Our target is a site-specific integrase from Bacillales, and our binder is a small protein of 63 residues.

Target sequence: MPLWRNPFFLEDQELARLLFYTDLRVGEGLALKWSDMDFEKNLLRVNKTLDITTRKTTTTKTKGSVGYVPFPAFIGEMLERIKKESAEKIYGFNNDMFVFGVVVPYHYSHFRKHFKSLFPELRIHDLRHSYASYLINKGVDIYLVKELMRHDDIKQTTNTYGHLYAERKREAMSVFDD

Starting binder, our first reference: SKKKEMKKELKKVEKEQKKAEDRLIKKFKKEGFSKEDQDFALEFLLAMYFYRRLKIERRFLNQ

The predicted pose of the binder on its target:
Amino acid sequence: MPLWRNPFFLEDQELARLLFYTDLRVGEGLALKWSDMDFEKNLLRVNKTLDITTRKTTTTKTKGSVGYVPFPAFIGEMLERIKKESAEKIYGFNNDMFVFGVVVPYHYSHFRKHFKSLFPELRIHDLRHSYASYLINKGVDIYLVKELMRHDDIKQTTNTYGHLYAERKREAMSVFDD
Amino acid sequence: SKKKEMKKELKKVEKEQKKAEDRLIKKFKKEGFSKEDQDFALEFLLAMYFYRRLKIERRFLNQ
Repeated sequence: MPLWRNPFFLEDQELARLLFYTDLRVGEGLALKWSDMDFEKNLLRVNKTLDITTRKTTTTKTKGSVGYVPFPAFIGEMLERIKKESAEKIYGFNNDMFVFGVVVPYHYSHFRKHFKSLFPELRIHDLRHSYASYLINKGVDIYLVKELMRHDDIKQTTNTYGHLYAERKREAMSVFDD
Repeated sequence: SKKKEMKKELKKVEKEQKKAEDRLIKKFKKEGFSKEDQDFALEFLLAMYFYRRLKIERRFLNQ
């Protein structure tokens, strides 16, 4: 099957969804292995990152920062489907393999190319902050959002913009009603 | 003034966002994206542009 048949490749969509709903940095997402996933608790372990220049995994050395990050149930279902398909297709499949990739991680350059084809004015770095913005737009309690954030500069001002953002989303979604 | 400059930057982002939305919708029509993928891409675009406006406002509030 040609890798370029769908301009938003399966791995690109699934990686983008994961990054969006978990506030992971792209290197953290690319470094995930199946052994990092807890599908019973819908938690993932964040203890390493992929250096996109060298393509080597490095340990996250931030003190007290070995973290377990929750993910929504539908992200867990998505990841379990990927795992089942990979196990059926890949000889010797095991949990030490990458969630995105097999024995080597998915290429950042491919992900970046497809991301920029859809969102030329945006940066991949901005993915990691959009989770808080999404929750505010959905009307989630601002104090719950602050507790769910791994922390960022966005917490201090999130009160002010949540209601305004919900109206903009409703308008954008109406484009699909007919 | 700072407020006027901030409003100018926010308007520029608003124009950029509308352009990006139109580009996405056009691409969906040509490339046969599923409704679920279309919904995700638009939700993501809205969230990303909300975040960009938030950063602009913080910069001008913080001097």

Every structure and every effect on binding I describe comes from a prediction model, not from a laboratory test.

## Design 1: E43A + L46Q

Record for E43A + L46Q. Predicted outcome: no real change in affinity, so the reference stays. Both positions are on the binder's helix 2. In the reference, E43 forms a salt bridge with target K138, while L46 has no steady contact with the target. The model gives no trustworthy placement for A43 or Q46. Alanine cannot carry the salt bridge, so my inference is that this charge pair adds little here.

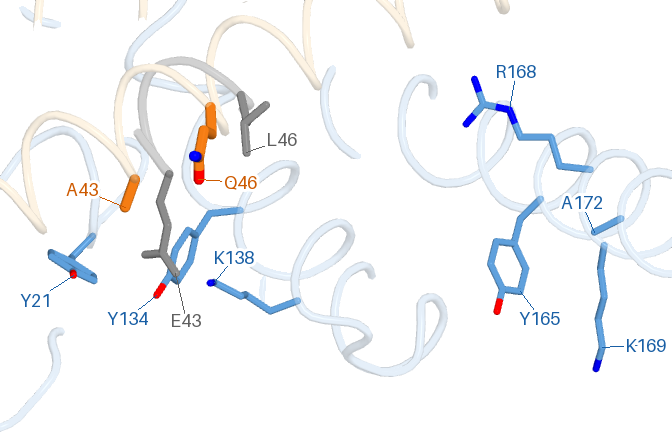
Close-up of E43A + L46Q, old side chains gray, new ones orange and target residues blue, including Y21, Y134 and K138. Throughout, dashed lines are the polar contacts of just the one model drawn; the text goes by what most predictions agree on, which may be fewer bonds.

## Design 2: E21P + E43R

Within the binder, the E21P + E43R change is predicted to decrease its affinity for the target. The reference stays. E21, on helix 1, has no steady contact with the target, and E43 on helix 2 again starts out paired with target K138. Neither new side chain is placed with confidence. Arginine would bring positive charge towards a positive lysine, which probably hurts. But a proline arrives inside helix 1 at the same time, so we can't divide the blame.

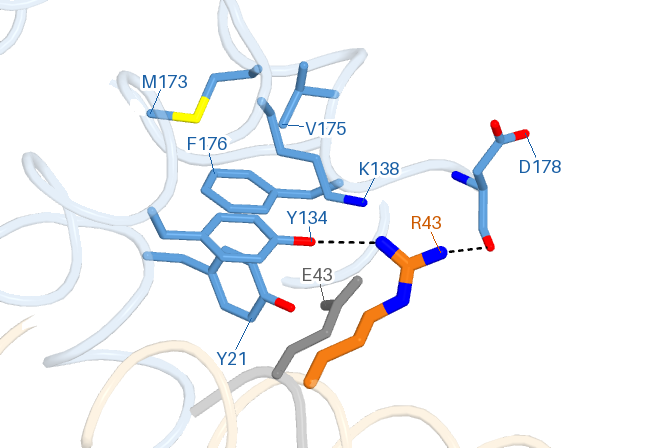
Close-up of E43R, with target residues Y21, Y134 and K138 among those drawn.

## Design 3: E14D + E16N + Y51F

So, the E14D + E16N + Y51F variant versus the reference: they are expected to bind about the same, and the reference stays. On helix 1, E14 has no steady contact, while E16 packs against target E121 despite the matching negative charges. On helix 2, Y51 packs on target H129 and H-bonds to it. Phenylalanine has no hydroxyl, so that side-chain H-bond cannot survive. It may simply not be worth much, though the new side chains have no reliable modelled position and three mutations are mixed together.

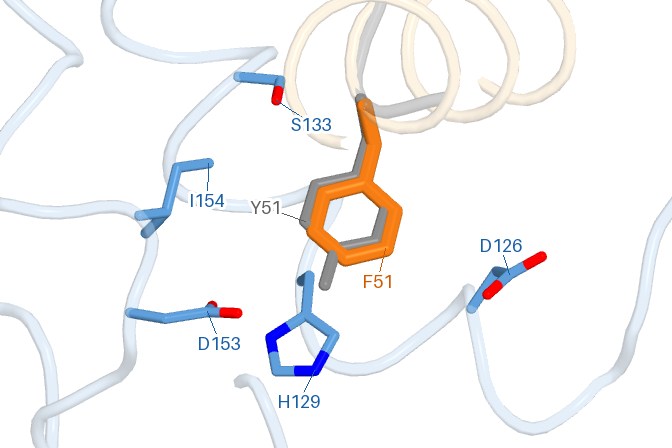
Close-up of Y51F, laid onto the earlier design's pose, with target residues D126, H129 and S133 among those drawn.

## Design 4: R52Y

When R52Y is introduced, the complex with the target is predicted to be tighter. This is a single mutation, so the gain belongs to it, and R52Y goes into the reference. On helix 2, the old R52 side chain H-bonds to the backbone of target E121. The new Y52 packs on target L122, and its side chain H-bonds to the backbone of target R123 and to target D126. The whole pose shifts too: binder residues A20, F44 and L45 pick up packing, while E16 and L24 lose some. A tyrosine can offer both a ring and a hydroxyl, which plausibly suits this mixed surface.

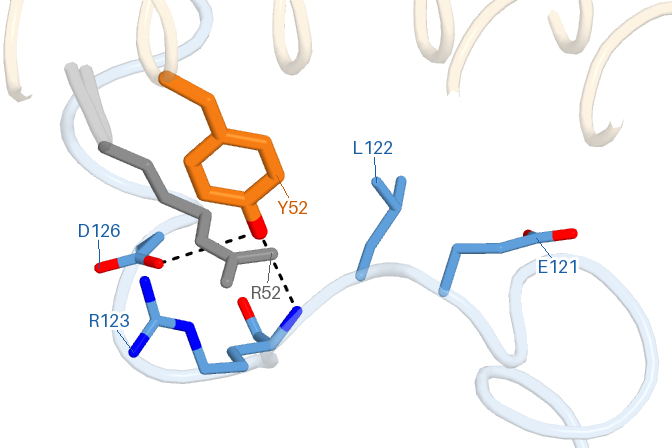
Close-up of R52Y, with target residues E121, L122, R123 and D126.

## Design 5: F44I + Y52F

What F44I + Y52F does, basically, is leave predicted binding roughly as it was. The reference stays. Both residues are on helix 2. F44 packs on target F20, F115, F119, L122 and L127; I44 keeps only F20, F119 and L127. F52 still packs on target L122 but loses the H-bonds made by Y52. Perhaps the ring at 52 matters more than its hydroxyl, but F44I comes along with it, so that stays a guess.

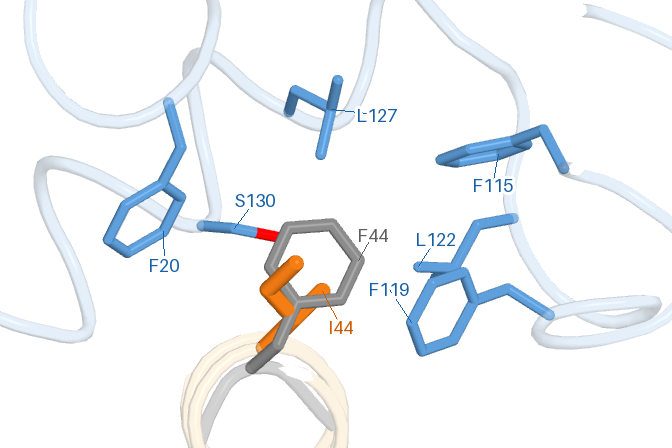
Close-up of F44I, with target residues F20, F115, F119, L122, L127 and S130.

## Design 6: Y51N + R58A

Record for Y51N + R58A. Predicted outcome: a gain of affinity, and both mutations join the reference. They sit on helix 2. Y51 packs on target D126, H129 and T157 and H-bonds to H129. N51 lets go of all that, and instead packs on target S133 and H-bonds to it. R58 packs on target T160, whereas A58 makes only a marginal contact with target L164. A small polar asparagine is a natural partner for a serine, which may help. Still, R58A could be responsible, and contacts elsewhere along helix 2 also rearrange.

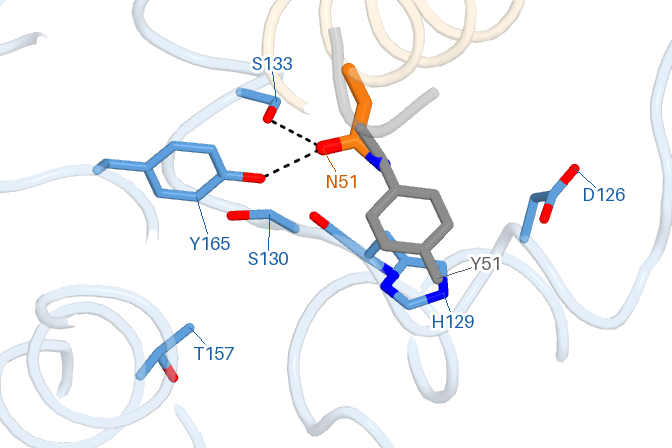
Close-up of Y51N, with target residues D126, H129, S130 and S133 among those drawn.

## Design 7: R23E + M48K

Within the binder, the R23E + M48K change is predicted to decrease its affinity for the target, and by a lot. The reference stays. On helix 1, R23 forms a salt bridge with target E121, packs on target P120 and H-bonds to the backbone of target L118. On helix 2, M48 packs on target F20, L122, D126 and L127. The model can't place either replacement confidently. Both mutations change the charge: glutamate would face target E121 with the same sign, and lysine would enter a largely greasy pocket. That is a likely reason, though not one we can split between them.

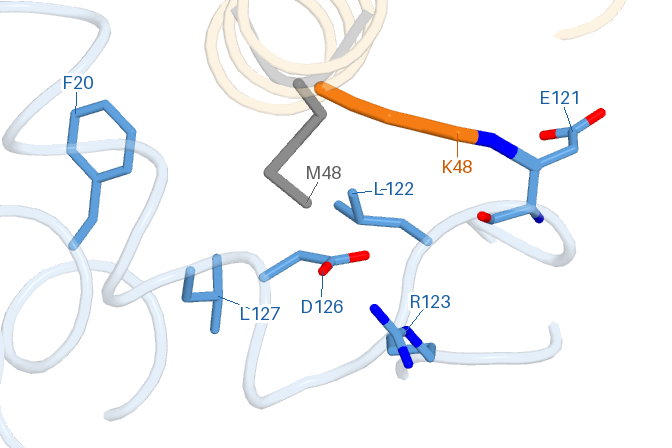
Close-up of M48K, with target residues F20, L122, D126 and L127 among those drawn.

## Design 8: A41L + L46K

So, the A41L + L46K variant versus the reference: the variant is predicted to bind weaker. The reference stays. Both positions are on helix 2. Residue 41 packs on target L118 and F119 before and after the swap, and residue 46 has no steady contact either way. Elsewhere, the binder's L24 loses target L118, and its L54 loses target S133. The contacts at the mutated positions don't explain the drop, and the pair can't be separated here.

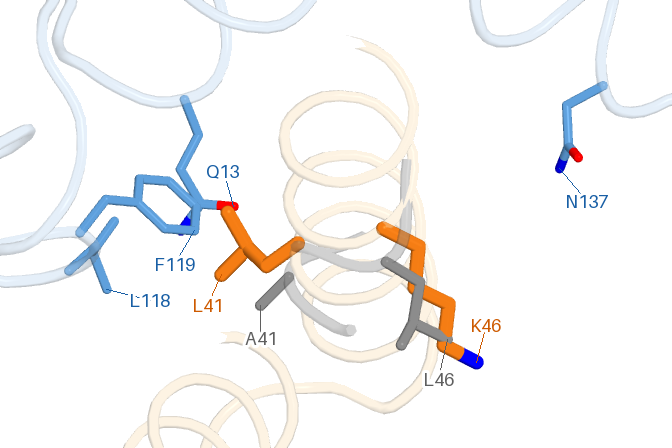
Close-up of A41L + L46K, with target residues Q13, L118, F119 and N137.

## Design 9: R23Y + A41L + F44V

When R23Y + A41L + F44V is introduced, the complex with the target is expected to be tighter. All three mutations enter the reference. On helix 1, Y23 gives up the salt bridge with target E121, but packs on target L118 and P120 and H-bonds to the backbone of target S117. On helix 2, L41 keeps A41's packing on target L118 and F119, while V44 keeps target F20 and F119 but drops F115 and L127. Nearby, the binder's F40 gains packing on target A16 and F20. Y23's aromatic ring may suit this hydrophobic stretch, but the trio shares the credit.

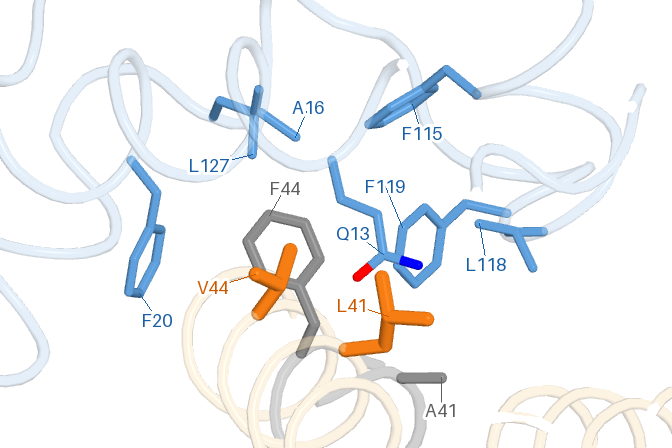
Close-up of A41L + F44V, with target residues F20, F115, L118, F119 and L127 among those drawn.

## Design 10: E31Y + F40L + L45S

What E31Y + F40L + L45S does, basically, is reduce predicted binding, and severely. The reference stays. E31, on helix 1, has no steady contact; Y31 packs on target W4 and P7. On helix 2, F40 packs on target A16, R17, F20 and Y21, but L40 keeps only R17. L45 packs on target F119, and S45 hardly reaches it. Losing hydrophobic bulk on helix 2 is the probable reason, whatever Y31 adds.

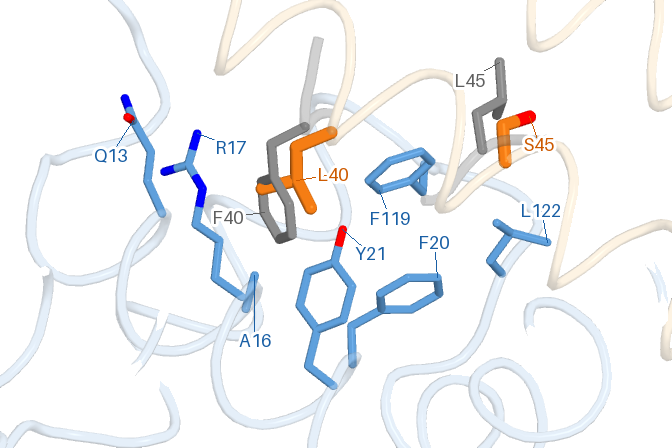
Close-up of F40L + L45S, with target residues A16, R17, F20, Y21 and F119 among those drawn.

## Design 11: V44F + E57I

Record for V44F + E57I. Predicted outcome: a large loss of affinity, so the reference stays. Both are on helix 2. F44 regains packing on target F115 and L127 and keeps F20 and F119. I57 still packs on target L164, but the salt bridge between E57 and target R168 is gone. Elsewhere, the binder's L61 loses target L164. Position 44 gains contacts while the prediction falls, so the contacts alone don't settle why.

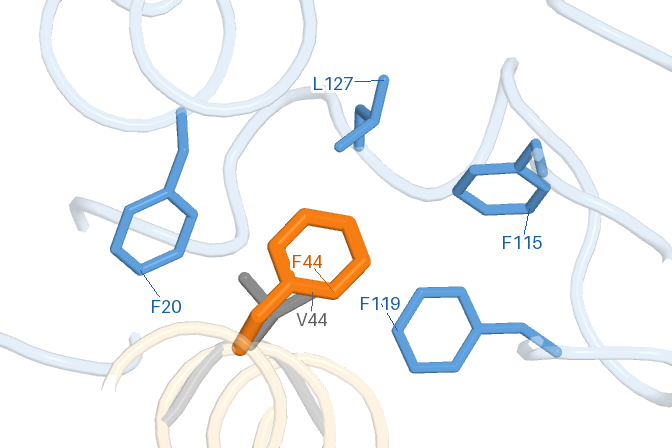
Close-up of V44F, with target residues F20, F115, F119 and L127.

## Design 12: L41A

Within the binder, the L41A change is predicted to decrease its affinity for the target. The reference stays. It's a single mutation on helix 2, so the effect is its own. L41 packs on target L118 and F119; A41 keeps only F119. The backbone of binder E36 gains an H-bond to target R17, but that doesn't rescue the design. The simplest inference is size: alanine covers less hydrophobic surface than leucine.

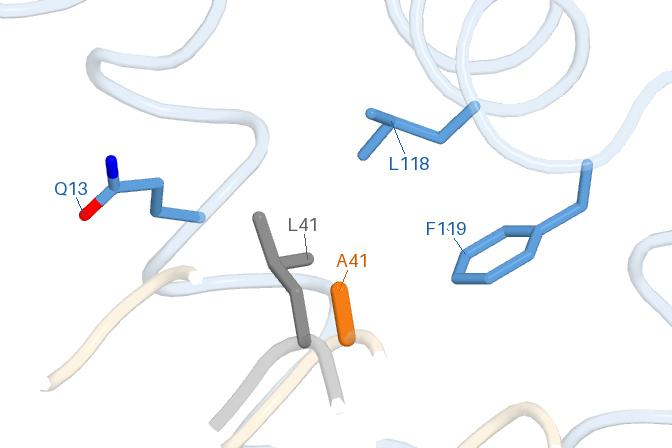
Close-up of L41A, with target residues Q13, L118 and F119.

## Design 13: F33L + E43G

So, the F33L + E43G variant versus the reference: the variant is predicted to bind far weaker. The reference stays. F33 sits in the binder's loop and packs on target L118; L33 loses that and only grazes target Q13. On helix 2, E43 packs on target F20 and Y134 and H-bonds to Y21, while G43 keeps just a trace of contact with Y134. Leucine lacks the aromatic ring of phenylalanine, which may matter at the loop, but glycine's share remains unknown.

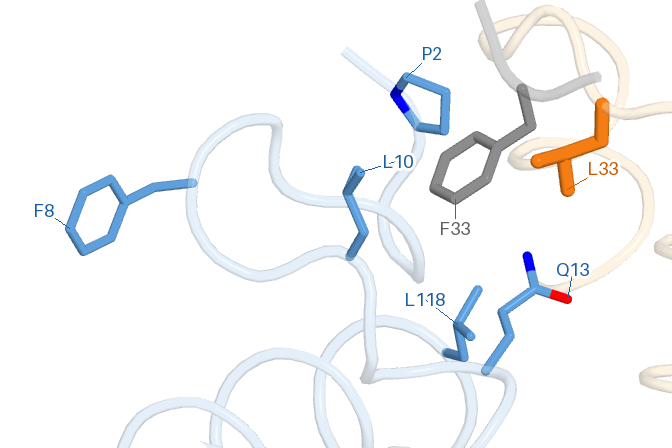
Close-up of F33L, with target residues Q13 and L118 among those drawn.

## Design 14: E57D + A58P

When E57D + A58P is introduced, the complex with the target is predicted to be essentially no different. The reference stays. These neighbors lie towards the end of helix 2. E57 packs on target L164 and pairs with target R168; D57 has no steady contact. A58 packs on target T160, while P58 only brushes L164. Aspartate is shorter than glutamate, which probably explains the lost contact, yet the prediction hardly reacts.

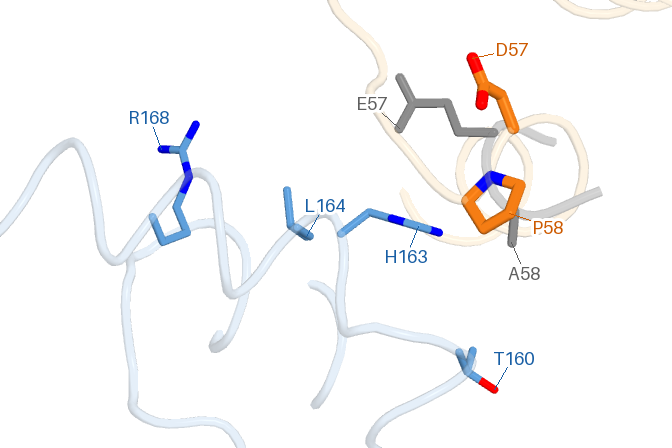
Close-up of E57D + A58P, with target residues T160, H163, L164 and R168.

## Design 15: K3R + A47H

What K3R + A47H does, basically, is reduce predicted binding. The reference stays. Residue 3, on helix 1, has no steady contact as lysine or as arginine. On helix 2, A47 packs on target F20, S130 and Y134; H47 keeps F20 and Y134, and trades S130 for N137. Further along, E57 loses its salt bridge with target R168, and L61 loses target L164. Histidine is much larger than alanine, so crowding is a reasonable suspicion.

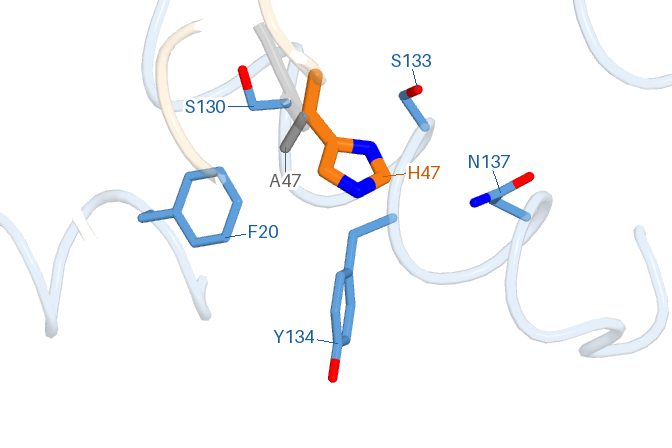
Close-up of A47H, with target residues F20, S130, S133, Y134 and N137.

## Design 16: Q17Y + L46F

Record for Q17Y + L46F. Predicted outcome: a gain of affinity, and both mutations enter the reference. Residue 17, on helix 1, has no steady target contact before or after. On helix 2, L46 has none either, but F46 packs on target Y134. Binder D37 loses its packing on target Q13. The new aromatic contact at 46 is the visible candidate for the gain, though Q17Y can't be ruled out.

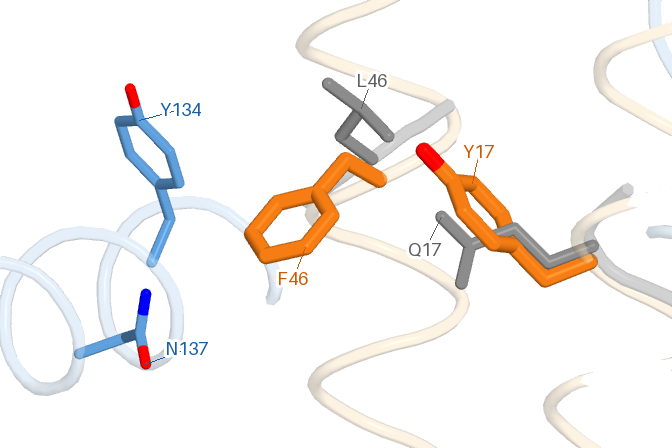
Close-up of Q17Y + L46F, with target residues Y134 and N137.

## What this target wants

That last reference is the best design overall, and it is predicted to bind far better than the starting binder.

Final binder: SKKKEMKKELKKVEKEYKKAEDYLIKKFKKEGFSKEDQDFLLEVLFAMYFNYRLKIEARFLNQ

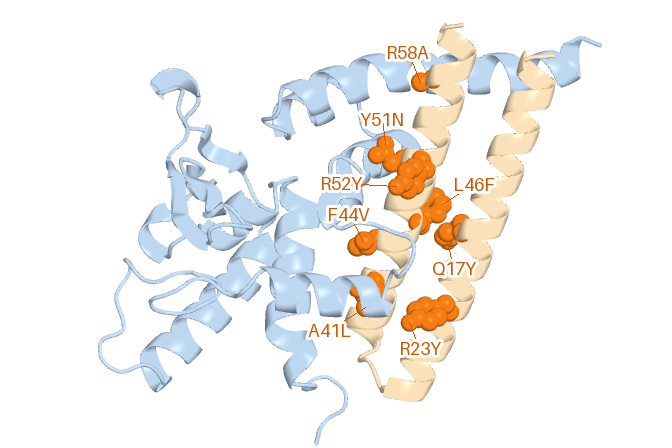
The whole final complex, target pale blue and binder pale orange, with side chains that differ from the start as orange spheres.

The predictions favor a hydrophobic face on the binder. Around target L118, F119 and P120, that means Y23, L24, F33, L41 and L45. Leucine at 41 has the clearest support, because going back to alanine alone weakens predicted binding in the later reference. Around target F20, keep a large aromatic at 40, a hydrophobic residue at 44 and a small one at 47. M48 fills the neighboring pocket by target L122 and L127. The warnings at 40, 45, 47 and 48 all come from combined mutations, so they are suggestive rather than proven.

Further along helix 2, Y52 is favored over arginine beside target L122 and D126, and that comparison is clean. Asparagine at 51 suits target S133, and phenylalanine at 46 reaches target Y134, but both arrived with partners. D37 and E57 pair with target R17 and R168. D37 is never tested, and the pairing at 57 looks dispensable in one combination, so don't lean too hard on either.

What to avoid? The predictions speak against lysine at 48, serine at 45 and trimming the aromatics at 33 and 40, with the same doubt about shared effects. And more contact isn't automatically better: phenylalanine at 44 touches more of the target than valine, yet the design carrying it with E57I falls far behind.